# Mutating an antibody Fv against RsbW

The target is the serine-protein kinase RsbW from Alphaproteobacteria: MEDTRLDIAATAENLKEIRQFVRNYIDKCGGLDQYKDELVLAIDEACQNVVRHAYKDIKGEIALKLSFKNNEFIVTVEDDGTPAIPEKIKPRNLDDVKPGGLGTFFINQIMDSVSFQLSSPHWTNCLIMKKKIK

The starting Fv, with VH and VL each numbered sequentially: VH: EVKLVESGGGLVKLGGSLKLSCAASGFTFSSSRFSWVRQTPEKRLELVAAIGTSSSSTYYPDTVKGLFTISRDNAKNTLYLQMSRLKSEDTALYYCTRDATSDDDTENGFYWGQGTSVTVSS VL: DIVLTQSTSSLSASLGDRVTITCRASQDVYNKLSWYQQRPDGTVKLLIYYASKLQSGVPSRFSGSGSGTDYSLTITNLEQEDIATYFCQQKLSFPLFTFGGGTKLEIK

Predicted starting complex, target first:
């Protein structure tokens, strides 16, 4: 399946457009219907975290990349917000970034792998989420 | 080849208005972030406006907020800066700059145009 | 705002010399620091990104180093074409980037 990318302003108003973008990609992949609602939820929670916490008083952006290859769904969420706390940058789950608690819990329940790293040279924070489709 | 060509600079009276343009080619315009950076007569470089890949993702420092407006036309591959109520401290060389948002690009920092000069006179 | 200080505003050196230009940030910029060359005609180009990575097409006599708050640009085997002003830039967040005051390099 061809990879896809969305760059969009990190606002609460745009979360609906992000969800629709994800649904459209999942529909084009085919064979993901049983995973669709949970994948949309995980991505929506990740993007809500950026909206709430990455950008204080500026109108920042979300760069969302979706890929589905070899029965693996991969999501990359990048932002230019405040860098996450350095001691929590190691590839690991979102619990240590701690913006909402409950949303991070759902991401970890849905996705098989969740890792966080500082991005370069184009973005600051990079969240990578993977799910193997059986 | 990446190109950024600024135009629209010139001499303008205090309180006047001016619109700068930046024509771009050699890269995917719609996936780029842009800014206007000015160099003052004292040779300091400072941001005056930035725009994300979305036209609604704009930023202005307090010195020009409400006075300058950045915009982009993806169909024309053109970036704009509308300046109003110009002051003597707005006299500068204005650069258009481009920043890529994906690893598909070989540019890893800002690409700069040649600049267009703005002089604000009393 | 993150302030970048280039403590040397002007520098004189001979052809073939090695020079080092410094840039100090008011806070950690996590290696999101770049070096730009502004030639006398006003053209600006990227030399170094992510503190130490050489931009494609830039001669290997340019190098960058540093971390945290302290960064340096080193030019070896100075050539006449290296007459320029050198600026550091932090880009921790795209819209909130800032520049150092510049270091003008002259060949004596």
């Amino acid at each position: 399946m061809e990879d896809t990318r969305l760059d969009i302003a990190a606002t609460a108003e745009n979360l609906k457009e992000i969800r629709q973008f994800v649904r459209n990609y999942i529909d084009k992949c085919g064979g993901l219907d049983q995973y669709k609602d949970e994948l949309v939820l995980a991505i929506d929670e990740a993007c809500q975290n950026v909206v709430r916490h990455a950008y204080k008083d500026i109108k920042g952006e979300i760069a969302l990349k979706l890929s589905f290859k070899n029965n693996e769904f991969i999501v990359t969420v990048e932002d230019d917000g405040t860098p996450a706390i350095p001691e929590k940058i190691k590839p690991r789950n979102l619990d240590d970034v701690k913006p909402g608690g409950l949303g991070t819990f759902f991401i970890n329940q849905i996705m098989d792998s969740v890792s966080f790293q500082l991005s370069s040279p184009h973005w600051t924070n990079c969240l990578i989420m993977k799910k193997k489709i059986k | 080849e990446v190109k950024l060509v600024e135009s629209g600079g010139g001499l303008v009276k205090l309180g006047g208005s001016l619109k700068l343009s930046c024509a771009a080619s050699g890269f995917t315009f719609s996936s780029s972030r842009f800014s206007w950076v000015r160099q003052t007569p004292e040779k300091r470089l400072e941001l005056v406006a930035a725009i994300g890949t979305s036209s609604s993702s704009t930023y202005y420092p307090d010195t020009v907020k409400g006075l300058f407006t950045i915009s982009r036309d993806n169909a024309k591959n053109t970036l704009y800066l509308q300046m109003s109520r110009l002051k003597s401290e707005d006299t500068a060389l204005y650069y258009c700059t481009r920043d890529a948002t994906s690893d598909d690009d070989t540019e890893n920092g800002f690409y700069w145009g040649q600049g267009t000069s703005v002089t604000v006179s009393s | 705002d993150i302030v970048l200080t280039q403590s040397t505003s002007s520098l004189s050196a001979s052809l073939g010399d090695r020079v080092t230009i410094t840039c100090r940030a008011s806070q950690d910029v996590y290696n999101k620091l770049s070096w730009y060359q502004q030639r006398p005609d006003g053209t600006v180009k990227l030399l170094i990104y992510y503190a130490s990575k050489l931009q494609s097409g830039v001669p290997s006599r340019f190098s960058g180093s540093g971390s945290g708050t302290d960064y340096s640009l080193t030019i070896t085997n100075l050539e006449q074409e290296d007459i320029a002003t050198y600026f550091c830039q932090q880009k921790l967040s795209f819209p909130l980037f800032t520049f150092g005051g510049g270091t003008k390099l002259e060949i004596k």

Every structure and effect described here comes from a structure prediction model, not from measurement.

## VH R33K and VH T101F

VH Arg33 forms a salt bridge with target Asp80 and hydrogen-bonds to the His122 backbone. VH Thr101 hydrogen-bonds to target Arg5, Asp7 and Trp123.

For R33K with T101F, predicted binding is far lower. The model cannot place the antibody reliably, so neither mutation can be singled out.

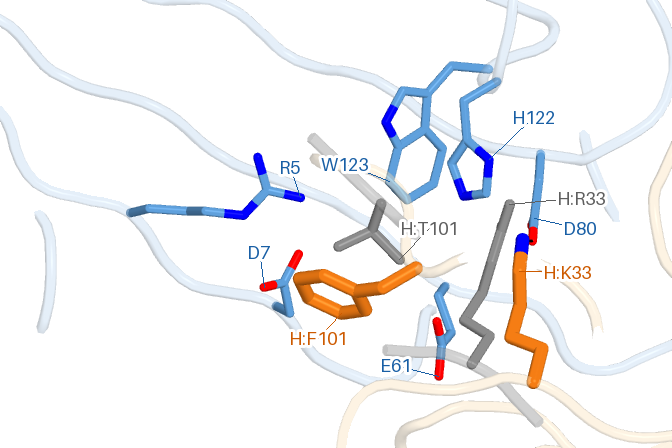
VH R33K and T101F near target Asp7, Asp80 and Trp123, with old side chains in gray, new ones in orange and target residues in blue. Each close-up shows one of several predicted models, with close polar atoms joined by dashes; the text goes by what most predictions agree on, which may be fewer bonds.

## VH R33T

This variant changes only VH Arg33, the partner of target Asp80 and His122.

For predicted binding, R33T is very harmful. Again no dependable complex emerges. Threonine is short and neutral, so it probably cannot replace arginine's charged link to Asp80.

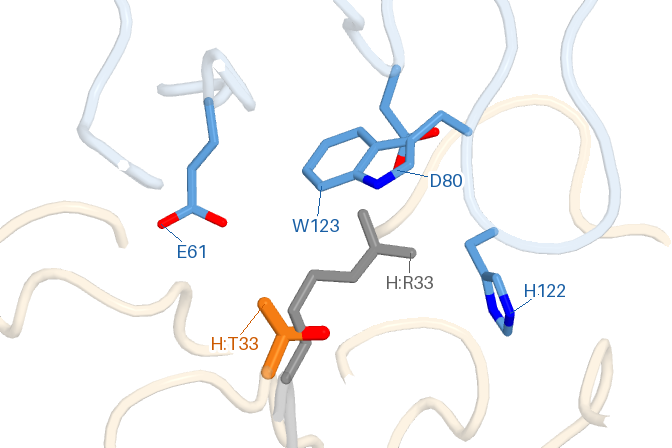
VH R33T laid onto the earlier design's pose, near target Asp80 and His122.

## VH S31R

VH Ser31, in CDR-H1, has no consistent contact with the target.

The S31R variant is a stronger predicted binder and becomes the incumbent. The arginine lands near target Arg5, where like charges should repel, while VL Tyr50 gains contact with target Ser119. These contacts do not clearly explain the gain.

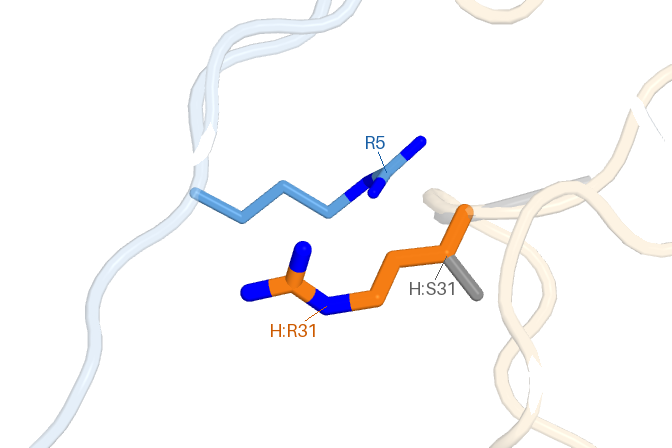
VH S31R beside target Arg5.

## VL P95Y and VL L96F

VL Pro95 and Leu96, in CDR-L3, both rest against target Ile58.

Following P95Y and L96F, the target should be bound about as well as by the incumbent, which stays. Both rings still meet Ile58, and VL Tyr95 hydrogen-bonds to target Glu61, but VH Thr53 loses its packing against target Asp7. Gain and loss may cancel.

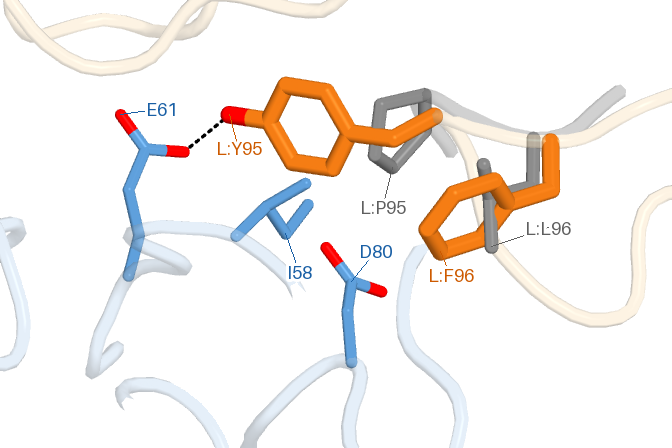
VL P95Y and L96F near target Ile58 and Glu61.

## VH R31Q and VL S93Q

VH Arg31 sits close to target Arg5. VL Ser93 lies against target Asp80 and hydrogen-bonds to its backbone.

According to the structural model, R31Q with S93Q increases binding, and both are kept. VH Gln31 grazes target Asp7. VL Gln93 bonds to the backbones of target Asp80 and Gly81 and packs against Gly81 and Pro83. Its longer reach, relief from repulsion at Arg5, or both could be responsible.

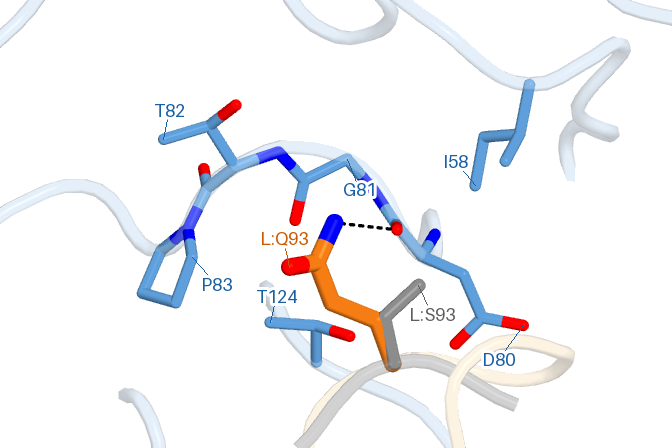
VL S93Q beside target Asp80, Gly81 and Pro83.

## VH T53V and VL F94Y

VH Thr53, in CDR-H2, packs against target Asp7 and bonds to Glu61 through both backbone and side chain. VL Phe94 only brushes target Asp80.

Our model suggests that T53V with F94Y enhances recognition, making this the incumbent. VH Val53 keeps the packing and backbone bond, so the hydroxyl seems dispensable, and VL Tyr94 remains peripheral. Elsewhere, VH Asp104 gains a salt bridge with target Lys65, suggesting an indirect benefit that cannot be assigned to either mutation.

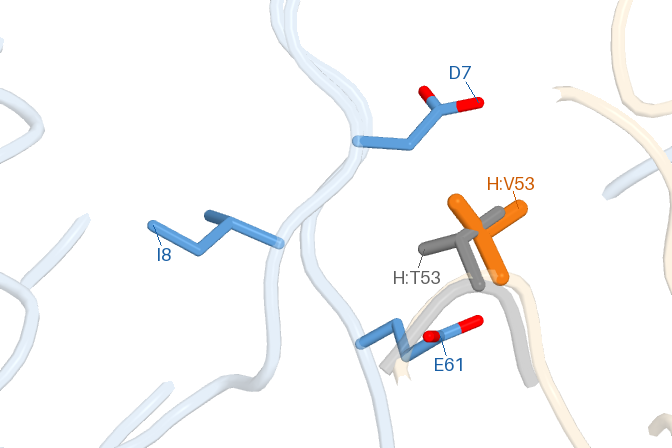
VH T53V near target Asp7 and Glu61.

## VH N108V and VL P95T

VH Asn108, in CDR-H3, makes glancing contact with target His122, while VL Pro95 sits against target Ile58.

For N108V with P95T, computed binding is much lower. VH Val108 now packs against His122, but VL Thr95 hardly reaches Ile58. The salt bridge to target Lys65 disappears, as does the bond from VH Ser57 to target Glu61. Lost packing is a likelier cause than lost proline rigidity, since the earlier variant with VL Tyr95 holds steady, though Val108 may also be at fault.

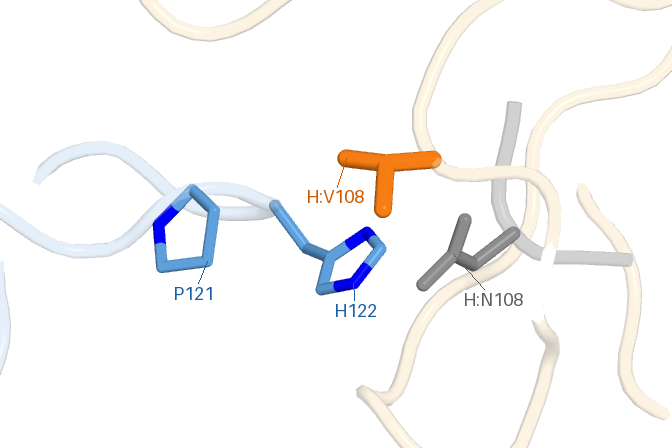
VH N108V beside target Pro121 and His122.

## VL Q93S

This mutation restores serine in place of VL Gln93, which spans target Asp80, Gly81 and Pro83.

For modelled binding, Q93S is harmful. Serine keeps the Asp80 backbone bond but misses Gly81 and Pro83, and the bridge to target Lys65 is lost. This single change shows that glutamine contributes in its own right, probably by reaching farther along the loop.

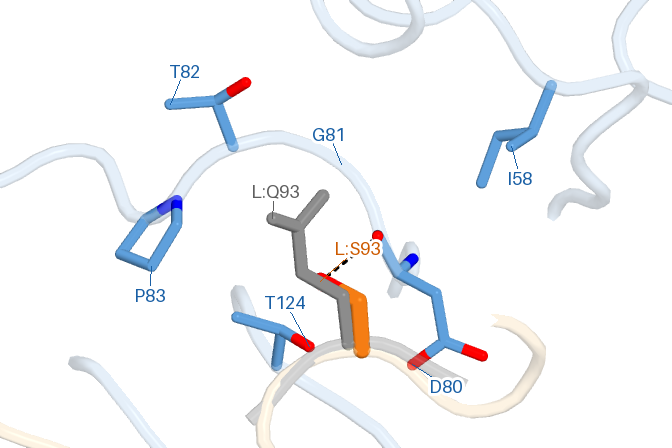
VL Q93S beside target Asp80, Gly81 and Pro83.

## VH S102E and VL Y94F

VH Ser102 leans on target Arg5, and VL Tyr94 skims target Asp80.

The variant with S102E and Y94F is predicted to be about as effective a binder as the incumbent, and is not adopted. VH Glu102 forms a salt bridge with Arg5, but the bridge to target Lys65 and the bond from VH Ser57 to target Glu61 vanish. One charge pair may simply be traded for another.

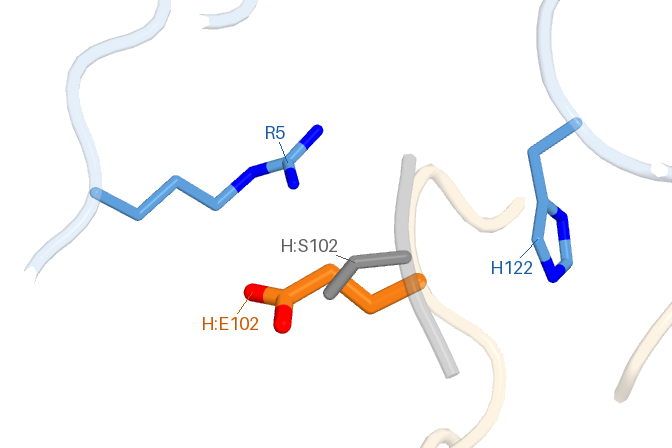
VH S102E near target Arg5 and His122.

## VH G52N and VL Y94H

VH Gly52 has only marginal contact with target Glu61, as does VL Tyr94 with target Asp80.

Following G52N and Y94H, the target is expected to be bound far worse than by the incumbent. Both new residues pack against those partners, but CDR-H2 contacts shift: VH Val53 leaves target Asp7, and VH Ser57 moves from target Glu61 to Lys59. Adding a side chain at the glycine may crowd the loop, although the histidine could contribute too.

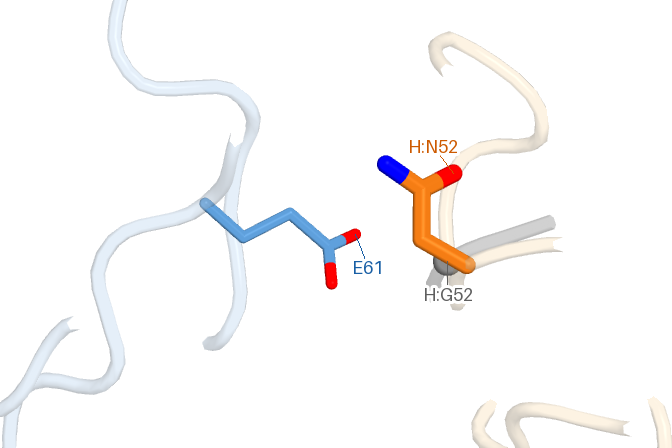
VH G52N beside target Glu61.

## VH T101G and VL L92V

The VH Thr101 side chain hydrogen-bonds to target Asp7 and lies against Trp123. VL Leu92 contacts target Pro83 and bonds through its backbone to Thr124.

According to the structural model, T101G with L92V sharply decreases binding. VL Val92 preserves both contacts. VH Gly101 retains its backbone bonds but loses the Asp7 bond and Trp123 packing, making it the likelier cause.

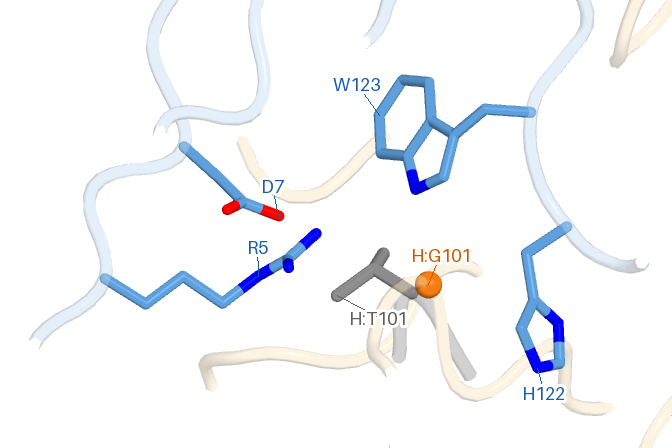
VH T101G among target Arg5, Asp7 and Trp123.

## VH A100L and VL Y50N

VH Ala100 bonds through its backbone to target His122. VL Tyr50, in CDR-L2, rests on target Ser120.

Our model suggests that A100L with Y50N greatly hinders recognition. VH Leu100 keeps its bond, and VL Asn50 swaps packing for a bond to the Ser120 backbone. However, VH Arg33 loses its bond to target His122, and VH Thr101 its bond to target Asp7. Leucine's bulk may displace these neighbors, or the missing ring may loosen the fit.

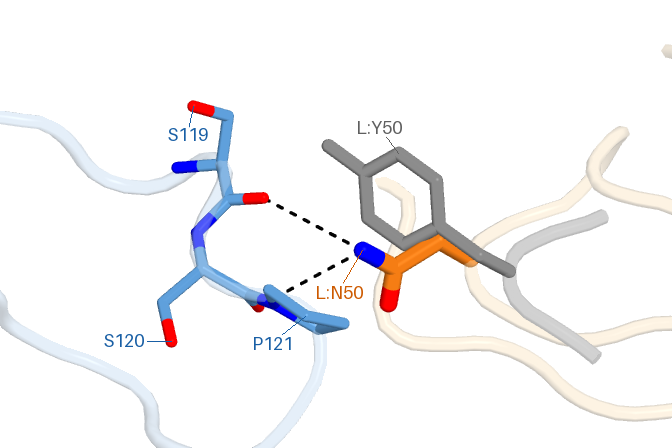
VL Y50N beside target Ser119, Ser120 and Pro121.

## VH T101S and VL L96Y

VH Thr101 engages target Arg5, Asp7 and Trp123, while VL Leu96 meets target Ile58.

For T101S with L96Y, predicted binding is lower. Both replacements keep those contacts, though VH Ser57 loses its bond to target Glu61. The cause is unclear: threonine's methyl group may improve the fit, or tyrosine may be too polar beside Ile58.

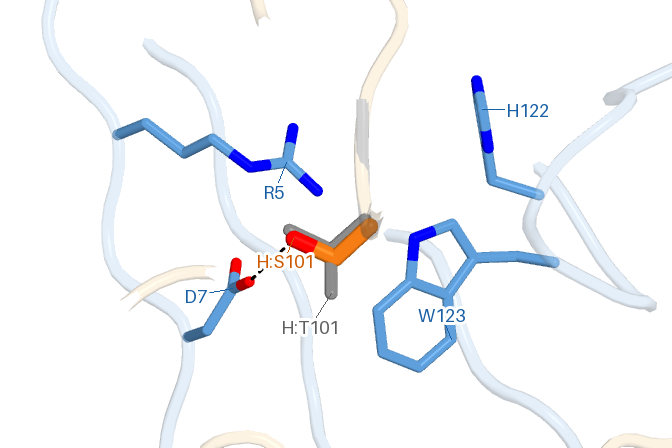
VH T101S among target Arg5, Asp7 and Trp123.

## VH R33N and VL Y50D

VH Arg33 holds target Asp80 and His122, and VL Tyr50 lies against target Ser120.

For computed binding, R33N with Y50D is severely harmful. The model finds no trustworthy arrangement, as with the earlier Arg33 replacements. Losing the salt bridge is a plausible cause, while the effect of Y50D remains unresolved.

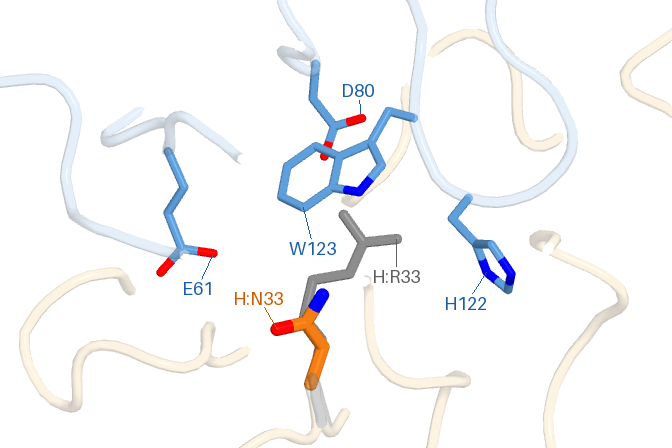
VH R33N laid onto the earlier design's pose, near target Asp80 and His122.

## VH A100S and VH T101V

The VH Ala100 backbone bonds to target His122, and the VH Thr101 hydroxyl to target Asp7.

The variant with A100S and T101V is a weaker predicted binder than the incumbent. VH Ser100 hydrogen-bonds to His122. VH Val101 keeps its backbone bonds and its packing against target Trp123, but cannot bond to Asp7, and the bridge to target Lys65 also goes. The missing hydroxyl may explain part of the decline.

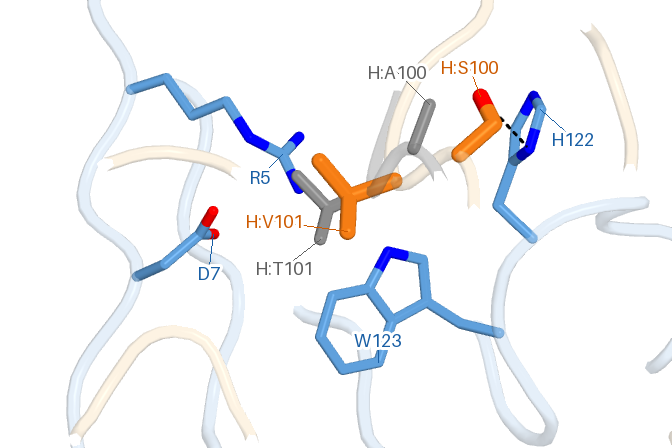
VH A100S and T101V near target Asp7, His122 and Trp123.

## The resulting design

The best design carries VH S31Q, VH T53V, VL S93Q and VL F94Y. It has a confidently modelled interface and is predicted to bind far better than the starting Fv.

Its sequence: VH: EVKLVESGGGLVKLGGSLKLSCAASGFTFSQSRFSWVRQTPEKRLELVAAIGVSSSSTYYPDTVKGLFTISRDNAKNTLYLQMSRLKSEDTALYYCTRDATSDDDTENGFYWGQGTSVTVSS VL: DIVLTQSTSSLSASLGDRVTITCRASQDVYNKLSWYQQRPDGTVKLLIYYASKLQSGVPSRFSGSGSGTDYSLTITNLEQEDIATYFCQQKLQYPLFTFGGGTKLEIK

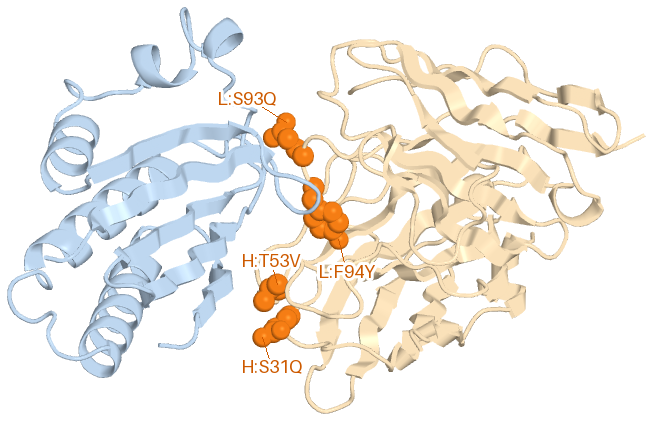
The whole final complex, with the target in pale blue, the binder in pale orange and side chains that differ from the start as orange spheres.

## What RsbW wants from a binder

The predictions most clearly favor arginine at VH 33, paired with target Asp80, and glutamine at VL 93, long and polar enough to reach target Gly81 and Pro83. Single mutations support both. They also favor threonine at VH 101, which offers a hydroxyl to target Asp7 and compact packing to Trp123, although every replacement there comes with a second mutation.

Paired changes give more tentative support to small residues at VH 52 and 100, valine at VH 53, an aromatic ring at VL 50, and side chains at VL 95 and 96 with nonpolar surface for target Ile58.

The predictions argue against replacing VH Arg33 or Thr101, shortening VL Gln93, or crowding the VH loops. They also caution against judging a mutation by one new contact, since a bond gained locally often comes with another lost elsewhere.